Design review of a nanobody against a Pseudomonas DUF3077 protein

A tryptophan on one of the target's helices is the most distinctive residue of this site, a largely helical surface of nonpolar side chains and scattered acidic ones. The target was a DUF3077 domain-containing protein from Pseudomonas, or possibly one domain of it. All structures and outcomes here were computed, not measured, and real binding may differ.

Target sequence: MTTDHDLKTVGKTLFGRYDAENIPLFSVSAGVSIEEALEHASCLMGCVRELTLVDSMGDEADVRVWSAHYLGEMAKAIIDDVTIGLKHSRTRP

Starting nanobody: DVQLVESGGGLVQAGGSLRLSCAASGFNYYDLFSYWGRQAPGKGREWVSGIIPAGGSTAYASSVKGRFTISRDNAKNTLYLQMNNLKPEDTALYYCVKFVAIRDPSTGRLQHFVYWGQGTQVTVSS

Predicted structure:
């Protein structure tokens, strides 16, 4: 029986689709503990929160929106990969 | 602890170039996002350019796109801003900002922090 701290990222989540062919450039690294992976996702979302605050909205909203989008994409990819790993652990013999 | 030290500012004539550096010190942190900002006298802060260390994705304010280039040297832990075709309206205090994740030794938790440099003055004369 696998506990949460024994579970790892599976490396199946691809992201970074920036060209016309929609080919992903990046994947989540396999073998990272679920706790550490979620901590990174939490830190990335903390950055997104700060980047979207009104007081930081100067006259360059495009740069802040781009930054929040990219960091959010990374956080989502981590969470999705963790979710895949959790589903796989429930189906293992 | 992380410290950021900017350099490379100075006085330059319009049309000239400068290269700013932001040297980061410290160990045991994850570099999440970095950017250059600037503040002209009597004006609010303006985002100039950002870079995500993983993959090297970059973004620029419309006012500097095509003239400024952000880059990193991972081995030296240094952020750069190459500024070409400088204009008097580029005159400002330029500062780097770094978003990092650090594991707090007292709690064992990974937390994000934002560090600011003191800035380097760029003055563009007509």
């Amino acid at each position: 029986m696998t506990t949460d701290h024994d579970l790892k990222t599976v490396g199946k989540t691809l992201f970074g689709r920036y060209d016309a062919e929609n080919i992903p450039l990046f994947s989540v690294s396999a073998g990272v503990s679920i706790e550490e992976a979620l901590e990174h996702a939490s830190c990335l979302m903390g950055c997104v929160r700060e980047l979207t605050l009104v007081d930081s909205m100067g006259d360059e909203a495009d740069v802040r929106v781009w930054s929040a989008h990219y960091l959010g994409e990374m956080a989502k990819a981590i969470i999705d990969d963790v979710t895949i790993g959790l589903k796989h652990s429930r189906t293992r013999p | 602890d992380v410290q950021l030290v900017e350099s490379g500012g100075g006085l330059v004539q319009a049309g000239g170039s400068l290269r700013l550096s932001c040297a980061a010190s410290g160990f045991n942190y994850y570099d999440l996002f970095s950017y250059w900002g600037r503040q002209a006298p009597g004006k609010g802060r303006e985002w100039v350019s950002g870079i995500i260390p993983a993959g090297g994705s970059t973004a620029y304010a419309s006012s500097v796109k095509g003239r400024f280039t952000i880059s990193r040297d991972n081995a030296k832990n240094t952020l750069y801003l190459q500024m070409n075709n400088l204009k008097p309206e580029d005159t400002a205090l330029y500062y780097c900002v770094k978003f990092v994740a650090i594991r707090d030794p007292s709690t064992g938790r990974l937390q994000h922090f934002v560090y600011w440099g003191q800035g380097t003055q760029v003055t563009v004369s007509s």

Numbering is sequential along each chain and follows no antibody scheme. In the starting model, the binder's CDR2 lay against that tryptophan, target Trp66, and against Tyr70. CDR1 and CDR3 covered the target helix running from Glu39 to Leu51, while framework Trp47 rested on target Leu51, Glu60, Val63 and Arg64. Every edit was to the binder, and each candidate was compared with the best design so far, called the reference.

Candidate 1. The Gly50Asn variant, modelled in complex with the target, was seemingly a weaker binder. This CDR2 glycine had only grazed target Val63 and Trp66, and with asparagine the binder found no reliable placement. A polar amide may have been a poor match for those nonpolar neighbours.

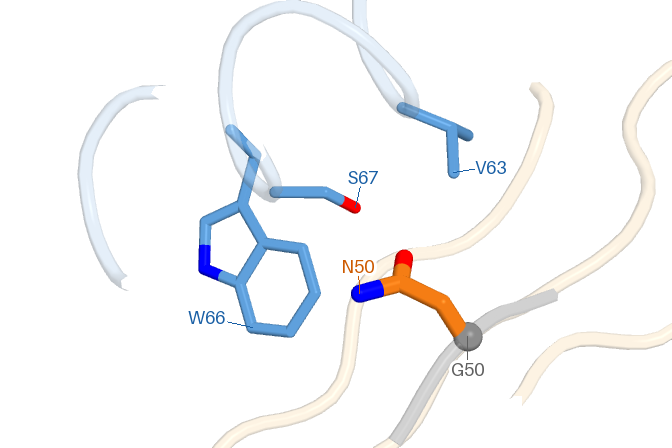
Gly50Asn, overlaid on the reference pose near target Val63, Trp66 and Ser67, with the old side chain gray, the new one orange and target residues blue. Dashes in these pictures mark polar contacts in a single prediction; only those that persist from model to model count as bonds in the text.

Candidate 2. Following Tyr30Leu, Ser57Thr and Arg109Phe, the complex was predicted to be less stable. Tyr30 in CDR1 had rested on target His40, Ser57 in CDR2 on Trp66, and Arg109 in CDR3 had brushed Glu39. The new arrangement was too uncertain to show which edit mattered.

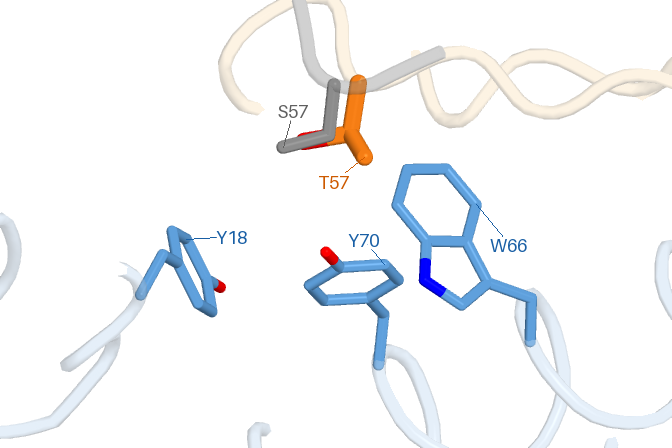
Ser57Thr beside target Tyr18, Trp66 and Tyr70.

Candidate 3. It would seem that Leu110Tyr left predicted affinity lower. The CDR3 leucine had fitted against target Glu39, His40 and Cys43, whereas tyrosine gave no dependable binding geometry. Its longer, rigid ring may not have fitted so close to the helix.

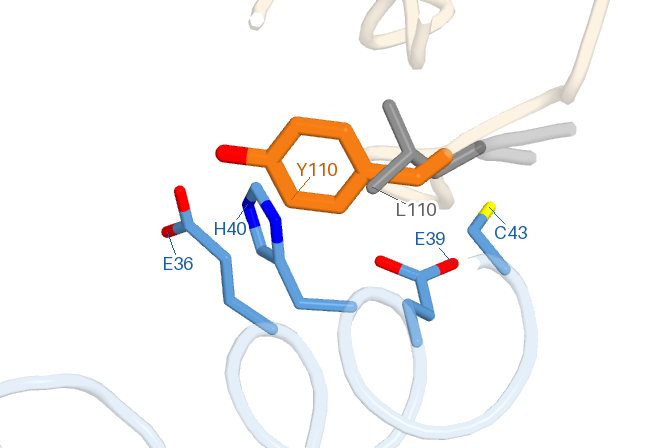
Leu110Tyr, overlaid on the reference pose near target Glu36, Glu39, His40 and Cys43.

Candidate 4. The Arg109Ile form of the binder was predicted to grip the target less tightly, and its position was uncertain. Arginine had made only glancing contact with target Glu39, so the contacts did not explain this. Its positive charge may have helped near that acidic patch.

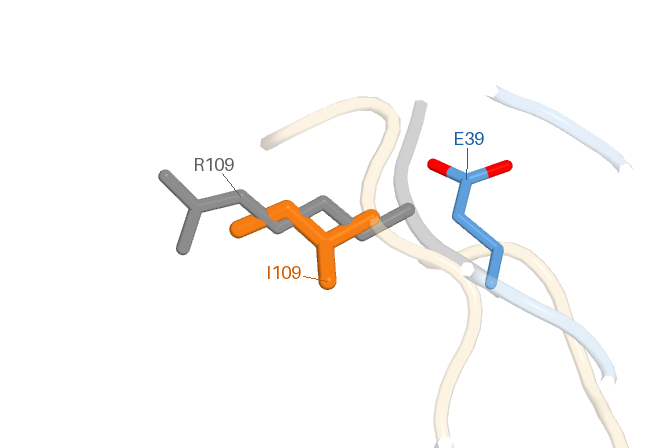
Arg109Ile beside target Glu39.

Candidate 5. Modelled with the target, the Gly55Ile variant appeared a far stronger binder and became the reference. The CDR2 glycine had scarcely reached target Phe26, but isoleucine settled against both Phe26 and Tyr70, probably covering aromatic surface that had been left bare. Binder Ser57 also gained a hydrogen bond to Trp66, and an unfavorable approach between binder Glu46 and target Asp59 disappeared.

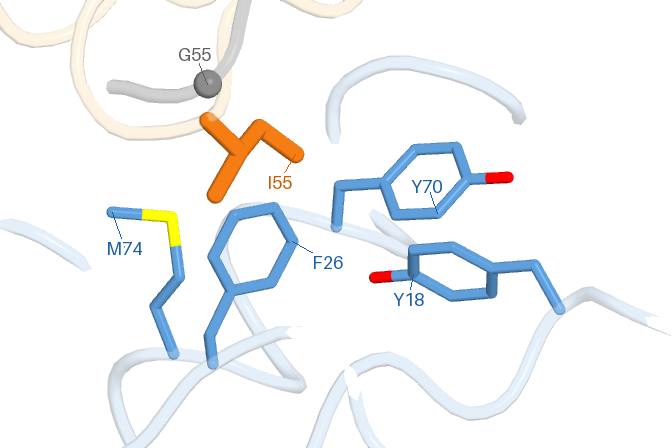
Gly55Ile among target Tyr18, Phe26, Tyr70 and Met74.

Candidate 6. After Tyr30Asn and Ile55Asn, the modelled complex was less stable. Asn30 hardly reached target His40, where tyrosine had lain, and Asn55 kept Phe26 but lost Tyr70. Binder Phe33 and Trp47 also came away from target Leu71 and Leu51, respectively. Both edits exchanged packing surface for a small amide, and either could have been responsible.

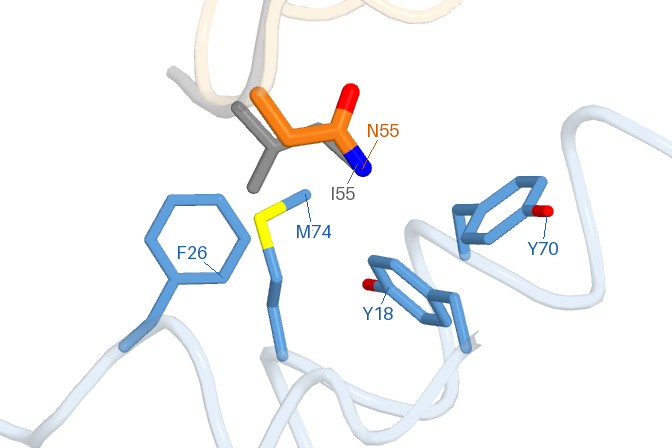
Ile55Asn among target Tyr18, Phe26, Tyr70 and Met74.

Candidate 7. Arg103His seemed to leave predicted affinity about where it was, and was not kept. In CDR3, salt bridges to target Glu36 and Glu39 gave way to a hydrogen bond to Glu36, while binder Leu110 gained a backbone hydrogen bond to Glu39. Neutral polar contacts apparently served about as well as charged ones here.

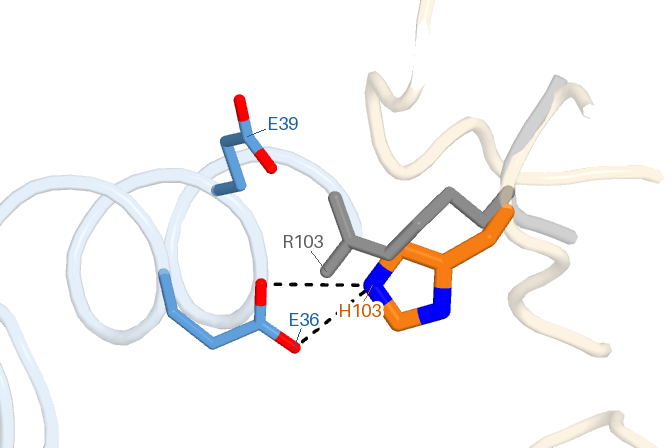
Arg103His beside target Glu36 and Glu39.

Candidate 8. The binder carrying Thr58Ser and Phe99Pro was expected to grip far less tightly, and had no convincing placement. Thr58 in CDR2 had only skimmed target Trp66, whereas Phe99 in CDR3 had covered Cys47, Glu50 and Leu51. Proline was the likelier cause, since it removed that ring and constrains the backbone, but it was not tested alone.

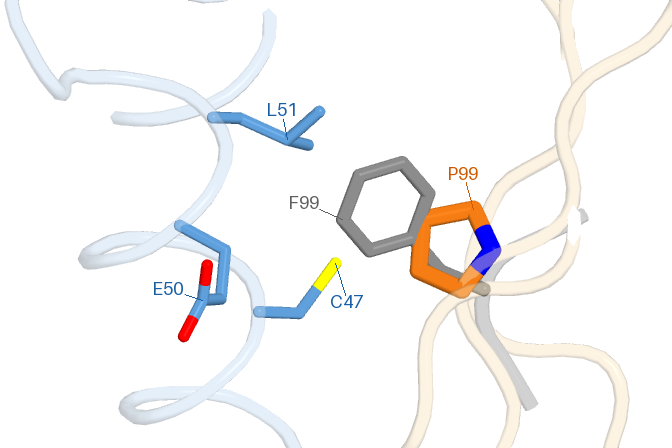
Phe99Pro beside target Cys47, Glu50 and Leu51.

Candidate 9. The variant with Ile55Val, Phe99Asn and Val114Lys was modelled as a far weaker binder. Val55 retained target Phe26 and Tyr70 and added Met74, and Lys114 in CDR3 formed a salt bridge with Glu50, which valine had hardly touched. Asn99, however, kept only Cys47 of the phenylalanine's three partners, and binder Phe33 and Ser57 lost their packing and hydrogen bond, respectively, to Trp66. Lost nonpolar cover at 99 plausibly outweighed the gains.

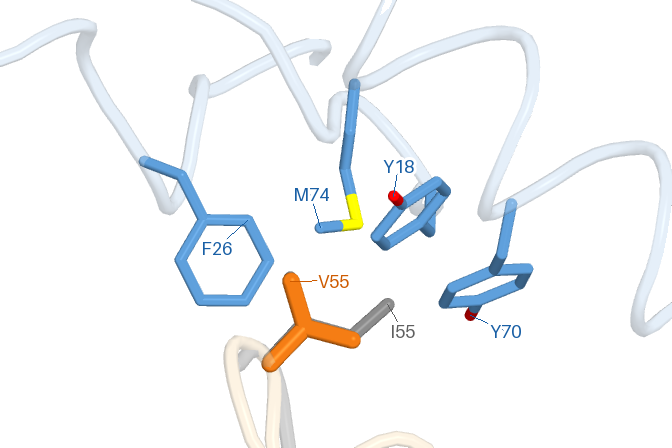
Ile55Val among target Tyr18, Phe26, Tyr70 and Met74.

Candidate 10. Following Ile55Asn and Phe99Tyr, the computed stability of the complex fell. Asn55 again gave up target Tyr70, while Tyr99 held Cys47 and Leu51 but not Glu50. Binder Ile52 lost Leu71, and Ser57 its bond to Trp66. Both edits put polar groups near nonpolar surface, and their effects could not be separated.

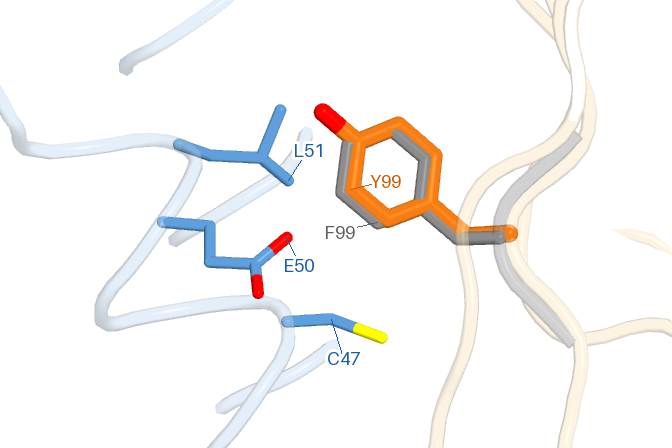
Phe99Tyr beside target Cys47, Glu50 and Leu51.

Candidate 11. Leu32Trp appeared to leave predicted affinity far lower. The CDR1 leucine had nestled against target Cys43 and Cys47, and with tryptophan no trustworthy arrangement emerged. The indole was probably too large for that space.

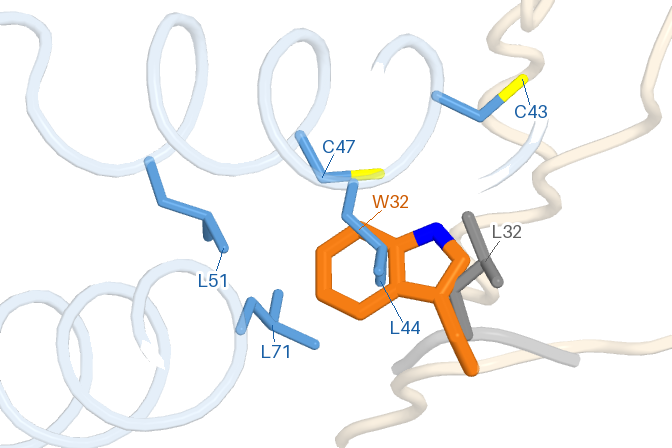
Leu32Trp, overlaid on the reference pose near target Cys43, Leu44, Cys47, Leu51 and Leu71.

Candidate 12. The form with Ser57Tyr and His112Leu was predicted to grip more tightly and became the reference. Where serine had hydrogen-bonded to target Trp66, Tyr57 lay across Trp66, Ser67 and Tyr70 and bonded to the backbone of Asp62. In CDR3, Leu112 gave up histidine's hydrogen bond to Glu50 but added Cys47 to its contacts with Cys43 and Gly46. Binder Leu32 also reached Leu44. Broader packing probably helped, though neither edit could be credited alone.

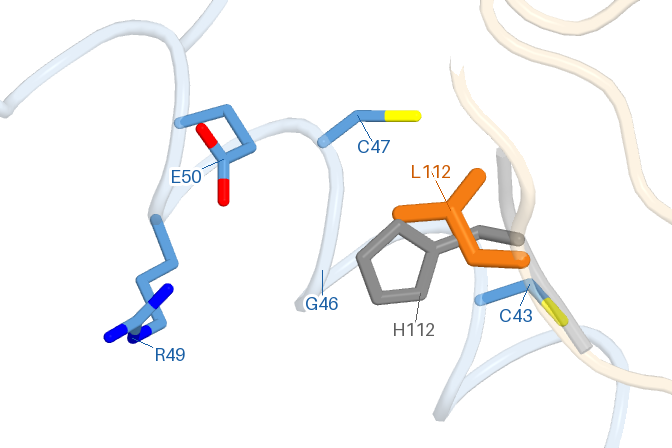
His112Leu beside target Cys43, Gly46, Cys47, Arg49 and Glu50.

Candidate 13. In the modelled complex, the variant with Ile55Asn, Phe99Tyr and Leu112Gln seemed a weaker binder. Asn55 gained a hydrogen bond to target Tyr18 but lost Tyr70, Tyr99 added Leu51, and Gln112 lost Cys47. Binder Leu32 also left Leu44. The new contacts apparently did not repay making three nonpolar positions more polar.

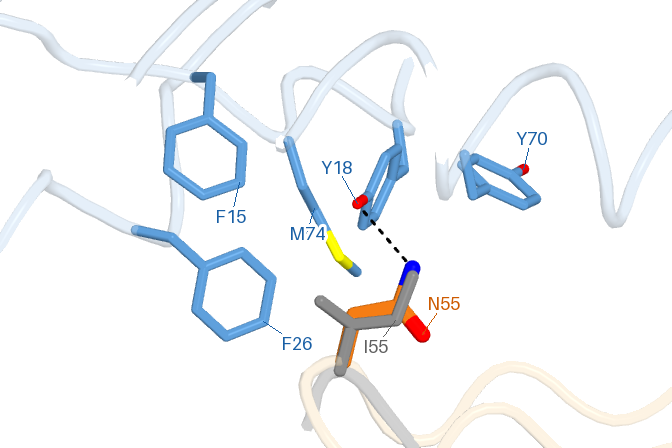
Ile55Asn among target Phe15, Tyr18, Phe26, Tyr70 and Met74.

Candidate 14. With Leu32Gly, the complex was predicted to be far less stable. Leucine had contacted target Cys43, Leu44 and Cys47, while glycine merely grazed Leu71, and binder Leu110 lost its backbone bond to Glu39. Together with the tryptophan result, this suggested a space that needed filling with a medium-sized side chain.

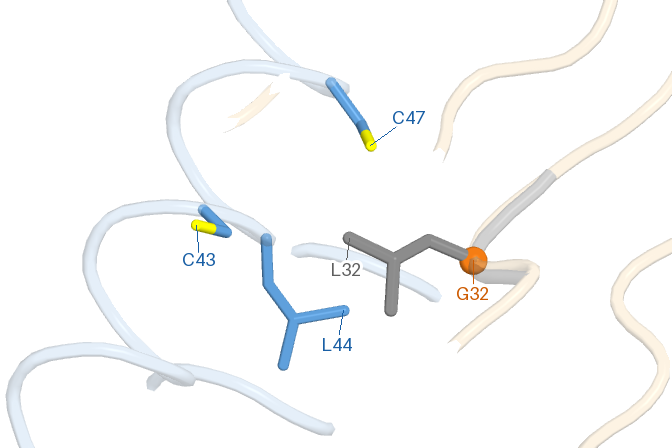
Leu32Gly beside target Cys43, Leu44 and Cys47.

Candidate 15. It would seem that Ile52Tyr left computed affinity far lower. The CDR2 isoleucine had sat against target Ser67, Leu71 and Met74. Tyrosine hydrogen-bonded to Ser67 and reached Tyr70, but lost Met74. Binder Tyr57 also came off Trp66 and Ser67, and Ala59 off Val63, so the larger ring probably displaced its neighbours.

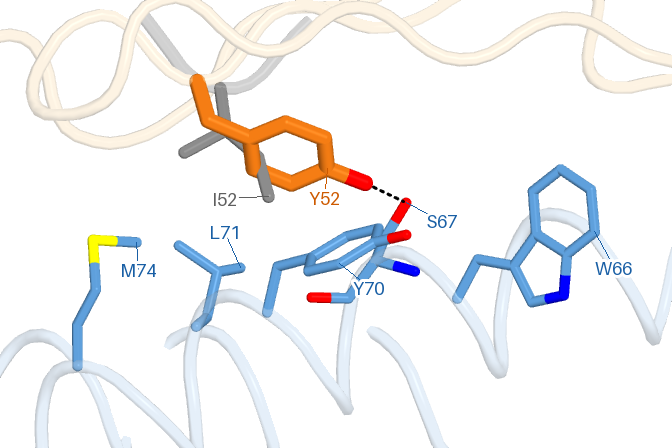
Ile52Tyr among target Trp66, Ser67, Tyr70, Leu71 and Met74.

Candidate 16. The form combining Ile52Tyr and Phe99Tyr was expected to hold the target far less tightly. Tyr52 again bonded to target Ser67 and traded Met74 for Tyr70, while Tyr99 added Leu51. Binder Phe33 and Tyr57 lost Ser67, and Trp47 lost Arg64. Ile52Tyr alone had caused a large predicted drop, and the second edit did not rescue it.

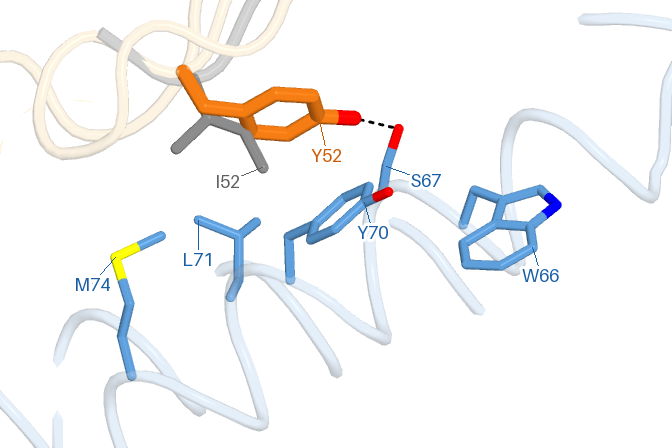
Ile52Tyr, in the double variant, among target Trp66, Ser67, Tyr70, Leu71 and Met74.

Candidate 17. The Ala59Asp variant, as modelled, was seemingly no different as a binder and was not kept. Both side chains at this CDR2 position touched target Val63, although binder Tyr57 lost Trp66 in the variant. The contacts did not explain why an acid was tolerated near target Asp62.

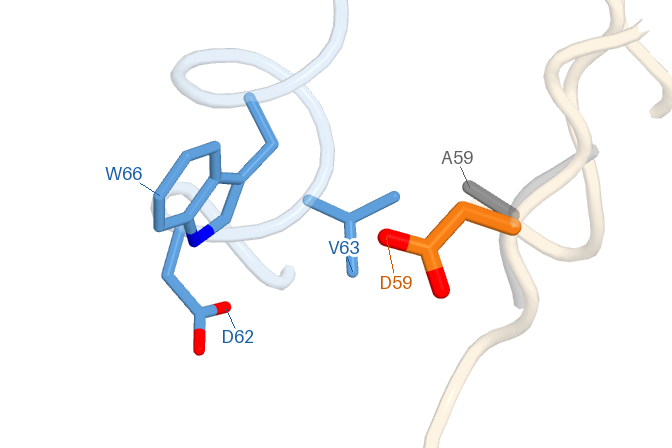
Ala59Asp beside target Asp62, Val63 and Trp66.

Candidate 18. Following Tyr30Glu, Phe99Leu and Val114Lys, the complex was predicted to be more stable, and this became the reference. Glu30 replaced ring packing on target His40 with a hydrogen bond, Leu99 preserved the contacts with Cys47 and Glu50, and Lys114 bridged to Glu50, where valine had had no steady contact. In the framework, Trp47 reached target Met57 and Ser62 made a backbone hydrogen bond to Glu60. The same salt bridge had formed in candidate 9, so it may have paid off only with position 99 still nonpolar, but no edit was isolated.

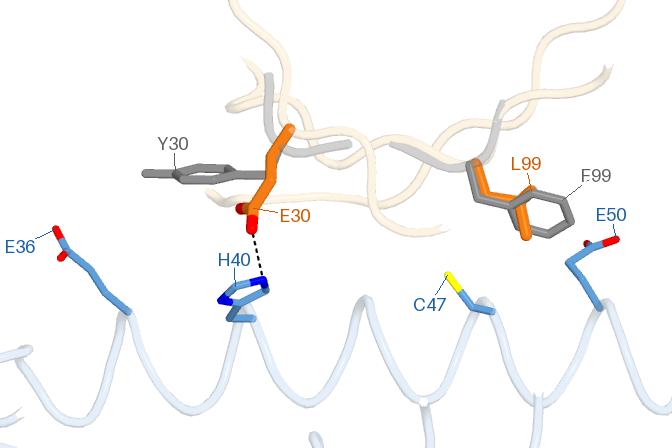
Phe99Leu and Tyr30Glu with target Glu36, His40, Cys47 and Glu50.

Candidate 19. Gly50Val seemed to leave predicted affinity essentially unchanged, and was not kept. Valine pressed against target Val63, which glycine had only brushed, and binder Arg109 reached Glu39. However, binder Ala59 and Lys65 lost their packing and salt bridge with Asp62, perhaps cancelling the gain. Since valine fitted, the earlier asparagine's problem was more likely polarity or shape than size alone.

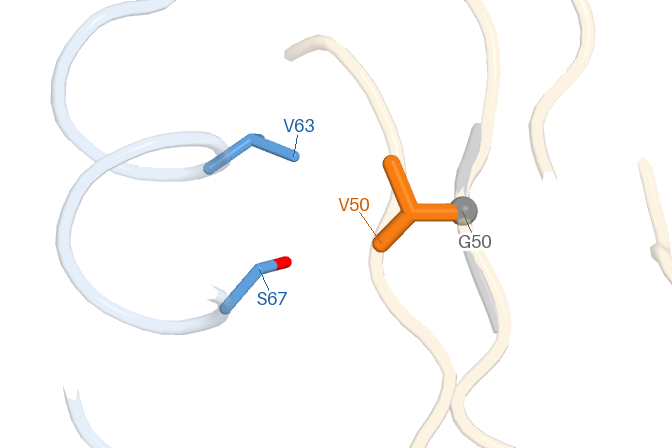
Gly50Val beside target Val63 and Ser67.

The best design overall was candidate 18, carrying Tyr30Glu, Gly55Ile, Ser57Tyr, Phe99Leu, His112Leu and Val114Lys. It was predicted to bind far better than the starting nanobody, with a confidently modelled interface.

Final nanobody: DVQLVESGGGLVQAGGSLRLSCAASGFNYEDLFSYWGRQAPGKGREWVSGIIPAIGYTAYASSVKGRFTISRDNAKNTLYLQMNNLKPEDTALYYCVKLVAIRDPSTGRLQLFKYWGQGTQVTVSS

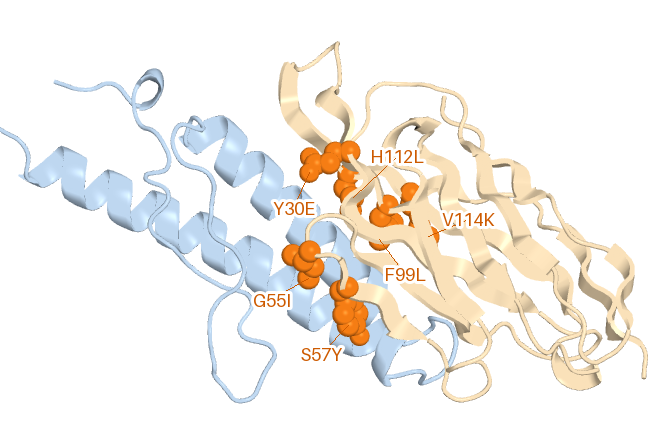
The final complex, with the target pale blue, the binder pale orange and side chains that differ from the start as orange spheres.

Against this target, the predictions favored closely fitted nonpolar side chains over two patches. On the first, binder Ile55 covered target Phe26 and Tyr70, the clearest single gain, with Ile52 against Ser67 and Leu71 and Tyr57 across Trp66. On the second, leucines at binder positions 32, 99, 110 and 112 surrounded target Cys43 and Cys47. Binder Phe33 and Trp47 packed around target Leu51 but were never varied. The favored design also placed polar partners around these patches: Glu30 for target His40, Lys114 for Glu50, and arginine at 103 for the acidic residues nearby, where histidine served about equally.

The predictions disfavored large aromatics at binder positions 32, 52 and 110, glycine at 32, asparagine at 50 and a hydrophobic replacement for Arg109. Combinations with asparagine at 55, or proline, asparagine or tyrosine at 99, also fared worse, though those edits were never tested alone. New hydrogen bonds and salt bridges were generally not enough when they came at the cost of nonpolar packing.